Nanobody edits at the surface of a cupin domain

A tryptophan on a β-strand, with a tyrosine and helix-borne phenylalanines nearby, marks the site examined here. The target is a cupin domain-containing protein from Pseudomonadota, and the binder is a nanobody.

Target sequence: MLVYECPAGFGPVRHLHRDDDEILLMERGTIAVWTPLECRTAGPGDVVMLPKGVPHAWRSYGDERVRFQVIVTPGEFEPFFERIVERNLTLADQAELVTVASEAGMDIIGPALNDEEVAAIRAGGRV

Starting nanobody: EVQLVESGGGLVRAGGSLRLSCAASLRTFTGYGLAIGWFRQDPGKEREFVAAILWRGGVTSYPDSVKGRFTISKDNARNAVYLQMNNLKPEDTAVYYCAVRNLFLFNPEAYYYWGQGTQVTVSS

Co-folded model of the target and the binder:
């Protein structure tokens, strides 16, 4: 079980995990969550289930720092992070980032949620 | 808000050593995909990457210019990251900054939190 913390306004690109389920246990702050079939928000005490093979993204919003626990099973994302640090990859290295993600079992499928998309999800809409 | 405090800079002769420290003032370094780096900058120039460490697992990275001379390390108990700089050269003179990035988000430049910097001066 891992702990994740970030300022409001951050989140990953749209992606999926081929072989791993991901569970978020929200402790502080709020996130907008997107999947192809469902959009919702999550705040303290909520559980977000992100099954393998299902595309998803989330983005924090509001004024509070976000904190949640992450359960990834059966694998982990550590190889992805290790390769990023080891090779000193940045956003300028987009093609290599996609390759490294795929080697770690993650397929990047689209951009992160933008401000309009977060607002729509907060209003109960879909994007 | 996370604040980073660098220390350990100073004046040293070429061939000497210094050890820089970076501590977070408000919260432990915790988390999934958290990386800490050192950067340096001469006046009027862009910041240059010097070293990085992945908090969980401890994987490190260095550019060729410092590889073999500089070592980044961490101390979980003190919530601190260190940069051991050996065999210093005049071209290592710069302000050194500690920074935190979150790799989970694929946007490390947008996610960096920077310290105030500590001066390192290497005399001939």
């Amino acid at each position: 079980m891992l702990v994740y913390e970030c300022p409001a306004g951050f989140g990953p690109v749209r992606h999926l995990h081929r072989d791993d389920d991901e569970i978020l246990l929200m402790e502080r702050g709020t996130i907008a969550v997107w999947t192809p079939l469902e959009c919702r928000t999550a705040g303290p005490g909520d559980v977000v289930m992100l099954p393998k093979g299902v595309p998803h993204a989330w983005r924090s919003y509001g004024d509070e720092r976000v904190r949640f626990q992450v359960i990834v099973t059966p694998g982990e994302f550590e190889p992805f992070f290790e390769r990023i640090v080891e090779r000193n990859l940045t956003l300028a290295d987009q093609a290599e980032l996609v390759t490294v993600a795929s080697e770690a079992g993650m397929d990047i499928i689209g951009p992160a949620l933008n401000d309009e998309e977060v607002a729509a999800i907060r209003a109960g809409g879909r994007v | 808000e996370v604040q980073l405090v660098e220390s350990g800079g100073g004046l040293v002769r070429a061939g000497g050593s210094l050890r820089l420290s970076c501590a977070a003032s408000l919260r432990t370094f915790t988390g999934y995909g958290l990386a800490i780096g050192w950067f340096r900058q001469d006046p009027g120039k862009e910041r240059e990457f010097v070293a990085a460490i992945l908090w969980r697992g401890g994987v490190t990275s260095y550019p060729d210019s410092v590889k073999g001379r500089f070592t980044i390390s961490k101390d979980n108990a003190r919530n601190a990251v260190y940069l051991q700089m050996n065999n210093l050269k005049p071209e290592d003179t710069a302000v050194y900054y500690c920074a935190v990035r979150n790799l989970f988000l694929f946007n490390p430049e947008a996610y960096y939190y920077w310290g105030q910097g500590t001066q390192v001066t290497v005399s001939s």

All structures and effects below are computational predictions, untested by experiment. Numbering is sequential along each chain and follows no antibody scheme.

Initially, CDR3 residues L103 to F106 lie across a largely nonpolar target surface that includes Y4, P12, W58, F80 and F81. CDR2 meets the target helix bearing E82, V85 and E86, while CDR1 residue Y32 reaches target L2, F77 and F81. Each round edits the incumbent, the best design so far, and is compared with it.

Round 1. The CDR3 pair F104L and Y112N is predicted to be deleterious. Binder F104 touches target Y4, W58, F77 and F81, whereas leucine keeps only Y4. Position 112 has no persistent contact before or after, and binder Y113 leaves target P7. Reduced packing in the aromatic cluster is a plausible cause, but the two edits cannot be separated. The starting design remains the incumbent.

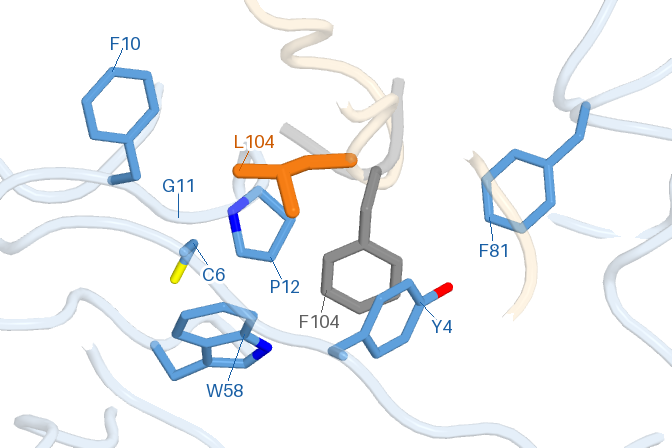
F104L near target Y4, W58 and F81, with the old side chain gray, the new one orange and target residues blue. The close-ups each come from a single predicted structure, whose polar contacts are dashed; the text goes by what most predictions agree on, which may be fewer bonds.

Round 2. With N102D and F106L in CDR3, predicted affinity increases. Aspartate retains the packing of asparagine against target Y4 and adds a hydrogen bond to it, as suits a carboxylate, a strong acceptor. Leucine keeps target F80 and M106 and exchanges V13 for H15, while binder F104 loses target F81. Either edit could account for the gain, and both are carried forward.

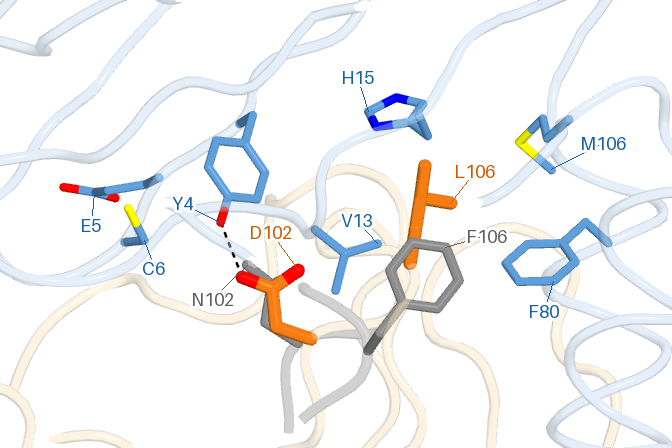
N102D and F106L with target Y4, V13, H15, F80 and M106.

Round 3. V59R and S61H, both in CDR2, make the modelled interaction weaker. Arginine stays against target E82 and replaces valine's packing on E86 with a salt bridge. Histidine touches only target V85, giving up serine's hydrogen bonds to the backbone of V85 and E86. That loss may outweigh the new charge pair, although neither edit is isolated. Both are discarded.

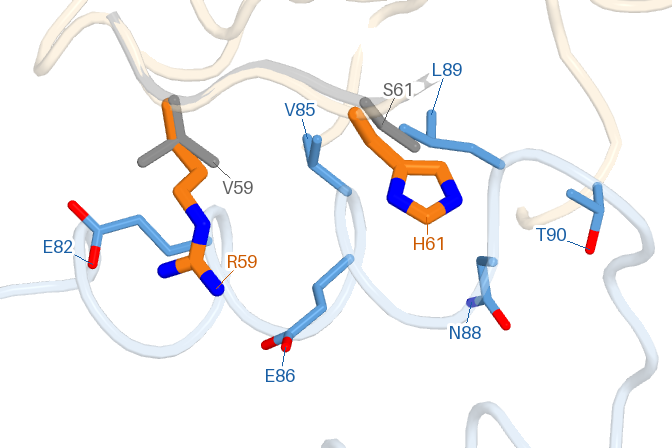
V59R and S61H beside target E82, V85, E86 and N88.

Round 4. The CDR3 charge reversal R101E is predicted to be beneficial. Arginine hydrogen-bonds to the backbone of target L89; glutamate instead bonds to the backbone of L91 and rests against T90 and L91. This loop may be better served by a shorter side chain that can accept a bond from a backbone amide. Binder L103 also gains target L91 and binder F104 recovers target F81, although binder Y32 loses its hydrogen bonds to target V3 and F77. R101E joins the incumbent.

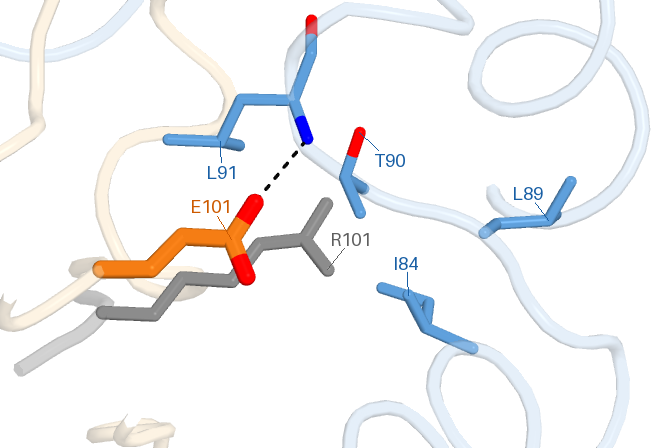
R101E with target I84, L89, T90 and L91.

Round 5. After S61V in CDR2, predicted affinity decreases sharply. In the incumbent, serine hydrogen-bonds to the backbone of target V85 and sits against V85 and N88. The valine variant cannot be placed reliably on the target, so its contacts are unknown. Valine has no hydroxyl and adds a branch, which probably suits this helix end poorly. Serine stays.

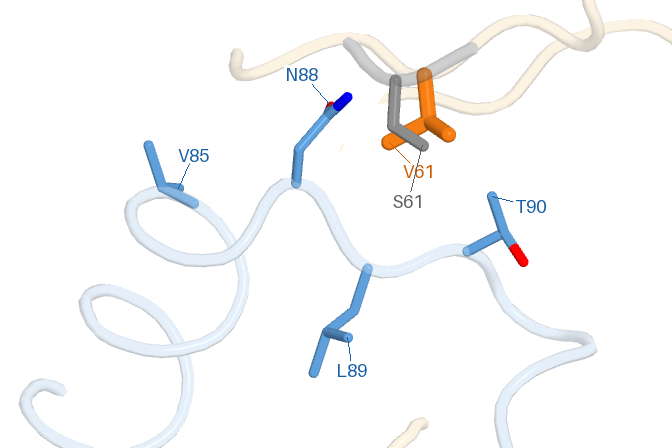
S61V near target V85, N88, L89 and T90.

Round 6. L103N in CDR3 is predicted to be strongly deleterious. Leucine occupies a hydrophobic patch formed by target F81, I84 and L91, and with asparagine no dependable model of the complex emerges. A polar amide would presumably shed water here without finding hydrogen-bond partners in return. The edit is dropped.

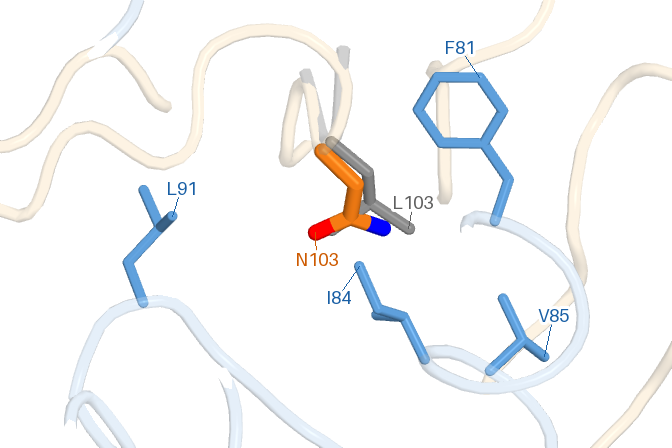
L103N with target F81, I84, V85 and L91.

Round 7. When CDR3 receives P108W and Y112L, the modelled interaction gets weaker. Proline touches only target Q94, while tryptophan also reaches L91, V98 and I108. Binder Y112, which by now lies against target C6, P7 and F10, gives way to a leucine that merely grazes target L91 and A92. Losing the tyrosine's packing may cost more than tryptophan supplies, but their shares are unresolved. Neither edit is kept.

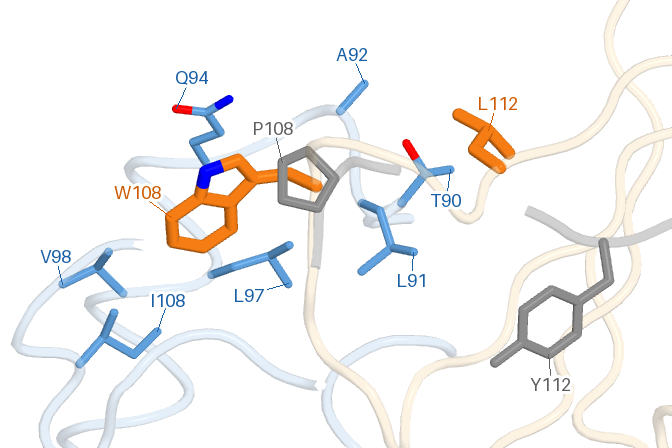
P108W and Y112L with target L91, A92, Q94, V98 and I108.

Round 8. F104R in CDR3 is predicted to be neutral. Arginine preserves contact with target Y4 and F81 but not F77, and binder L106 gains target L97. A long side chain ending in a flat guanidinium group can lie against aromatic rings, which may explain why it substitutes for phenylalanine. The incumbent keeps F104.

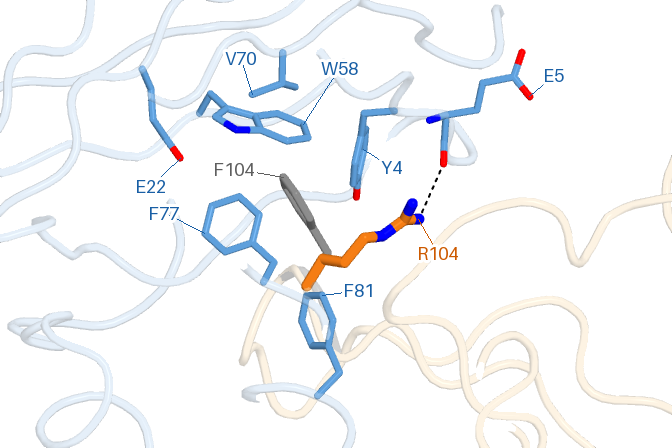
F104R among target Y4, E22, W58, F77 and F81.

Round 9. V59L in CDR2 leaves predicted affinity essentially unchanged. Valine and leucine both rest on target E82, V85 and E86. This face of the helix apparently has room for an extra carbon but offers it no new partner. Valine is retained.

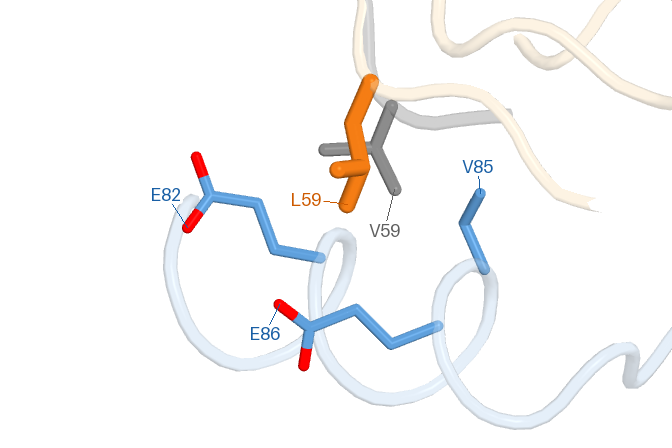
V59L beside target E82, V85 and E86.

Round 10. With Y112R alone in CDR3, predicted affinity decreases. Tyrosine's packing against target C6, P7 and F10 is replaced by a hydrogen bond from arginine to target T90. Neighbouring binder Y111 shifts from target L91 to F10, and binder Y32 loses target F81. The new polar contact seems not to repay the lost ring packing, and the incumbent stands.

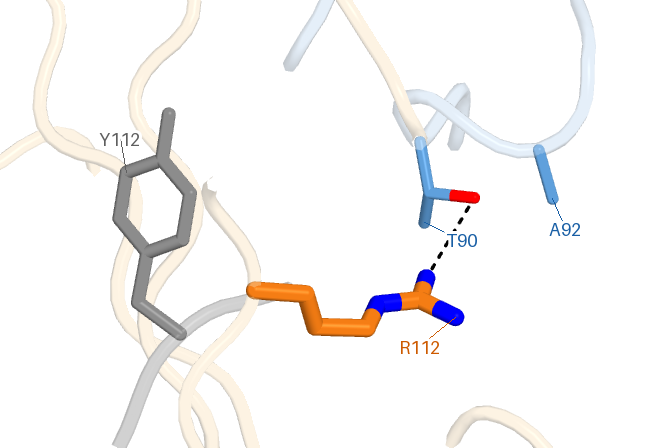
Y112R with target T90 and A92, the old binder superimposed on the new pose.

Round 11. Y112V, at the same position, is predicted to be deleterious. Valine touches target L91 instead of C6, P7 and F10, and binder Y111 again moves from target L91 to F10. Since a charged and a small nonpolar replacement both leave the same patch, the shape and reach of the ring probably matter more than hydrophobicity alone. Tyrosine remains.

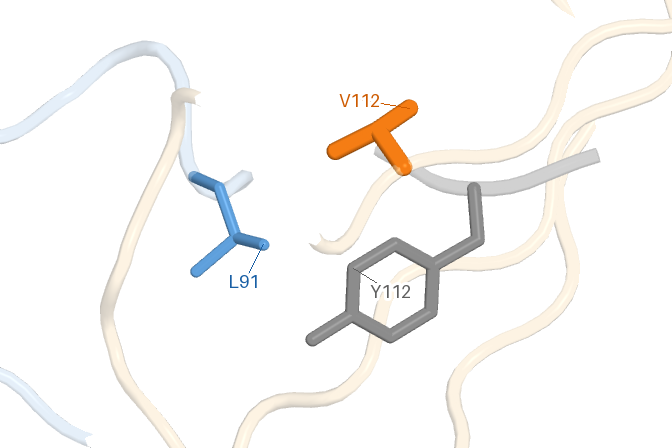
Y112V with target L91, the old binder superimposed on the new pose.

Round 12. S61D in CDR2 makes the modelled interaction much weaker. No trustworthy bound arrangement is obtained to compare with serine's contacts at target V85 and N88. If serine donates its hydrogen bond to the V85 carbonyl, a charged aspartate could not do the same and would set oxygen against oxygen. Polarity alone appears insufficient, and the edit is rejected.

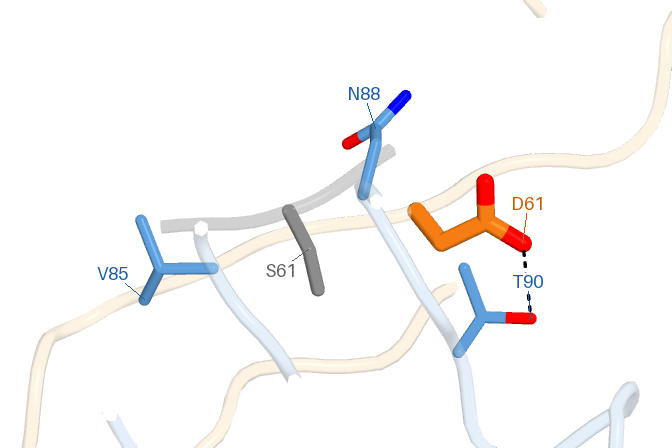
S61D near target V85, N88 and T90.

Round 13. For L105F in CDR3, predicted affinity decreases steeply. Phenylalanine retains leucine's contacts with target G11, P12 and W58 and the main-chain hydrogen bond with V13, while trading Y4 for C6 and F10. Binder Y113 loses its packing on target P7 and its hydrogen bond to R65. The larger ring may strain the loop's fit, but the contacts do not fully explain so large an effect. Leucine stays.

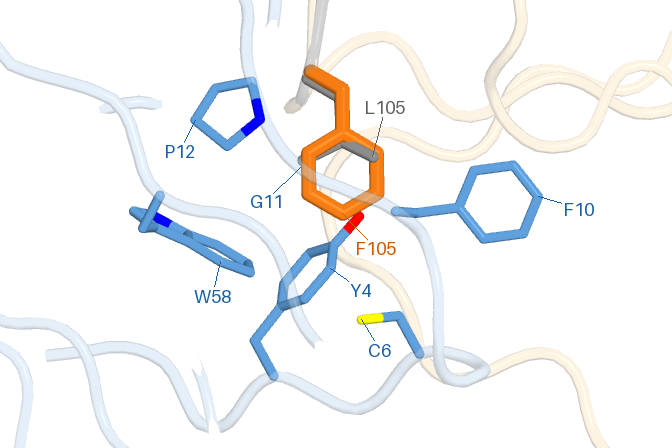
L105F with target Y4, C6, F10, G11, P12 and W58.

Round 14. S61W in CDR2 is predicted to be highly deleterious. Tryptophan still touches target V85 and N88, but its hydrogen bond goes to the backbone of L89 rather than V85. Meanwhile, binder L54 loses target F81, E82 and V85, suggesting that the bulky indole levers part of CDR2 off the helix. The incumbent is unchanged.

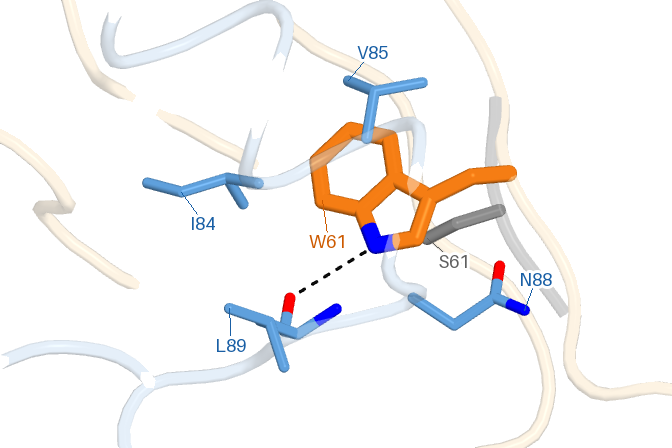
S61W with target I84, V85, N88 and L89.

Round 15. With A110G in CDR3, the modelled interaction gets stronger. Alanine only brushes target F10 and L91, and glycine only L91, so direct contacts explain little. Elsewhere, binder F104 gains target W58 and binder L105 gains target F10. Removing the methyl group, or freeing the backbone, may let the loop settle against these rings. A110G is carried forward.

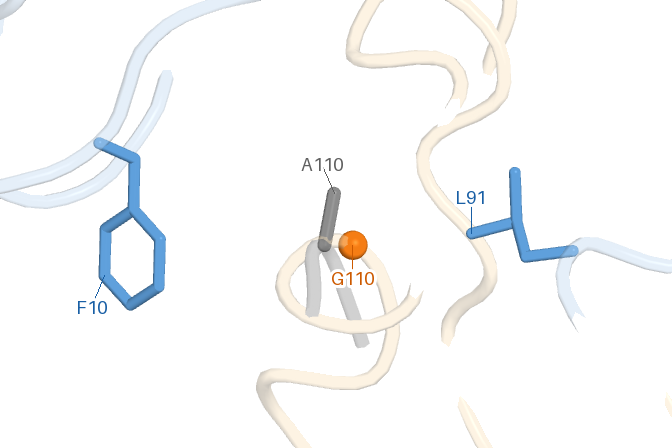
A110G with target F10 and L91.

Round 16. Y32F in CDR1 is predicted to be neutral. Both rings contact target L2, F77 and F81; phenylalanine loses E78 and picks up V3, Y4 and V70. The hydroxyl appears dispensable, or its loss is offset by the added nonpolar packing. The incumbent keeps tyrosine.

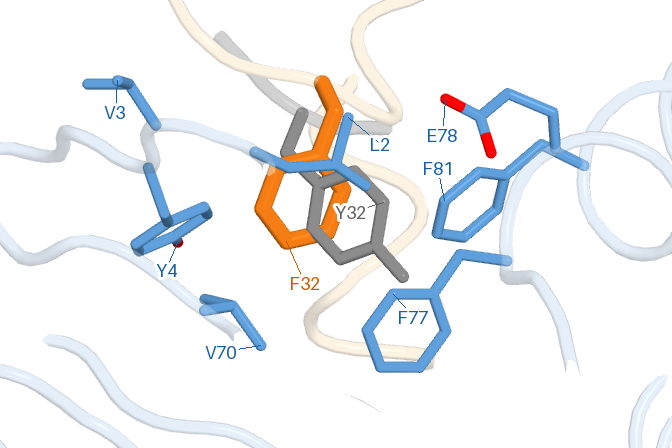
Y32F with target L2, V3, Y4, V70, F77, E78 and F81.

The best design overall is the incumbent from round 15, carrying R101E, N102D, F106L and A110G, all in CDR3. It is predicted to be a large improvement on the starting nanobody, and its interface is modelled with confidence.

Final nanobody: EVQLVESGGGLVRAGGSLRLSCAASLRTFTGYGLAIGWFRQDPGKEREFVAAILWRGGVTSYPDSVKGRFTISKDNARNAVYLQMNNLKPEDTAVYYCAVEDLFLLNPEGYYYWGQGTQVTVSS

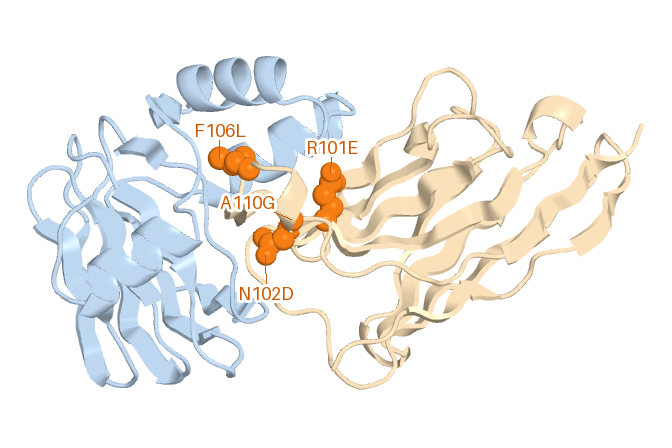
The whole final complex, with the target pale blue, the binder pale orange and side chains that differ from the start as orange spheres.

Against this target, the predictions favor a CDR3 with a closely fitted hydrophobic center. Binder L103 covers target F81, I84 and L91, and binder L105 fits against the target loop from F10 to V13. Binder position 104 accepts phenylalanine or arginine, both able to reach target Y4 and F81. Around this center, the models favor binder E101 bonded to the backbone of target L91, glycine at binder position 110, and binder Y112 against target C6, P7 and F10. Binder D102, bonded to target Y4, and binder L106, against target F80, are supported only as a pair.

Outside CDR3, the predictions favor serine at binder position 61, small and able to hydrogen-bond to the backbone of target V85. Binder position 59 tolerates valine or leucine, and position 32 tyrosine or phenylalanine. The binder changes to avoid most are a branched, acidic or bulky residue at 61, a polar amide at 103 and phenylalanine at 105, followed by loss of the ring at 112. Added contacts do not reliably raise predicted affinity when existing ones are displaced.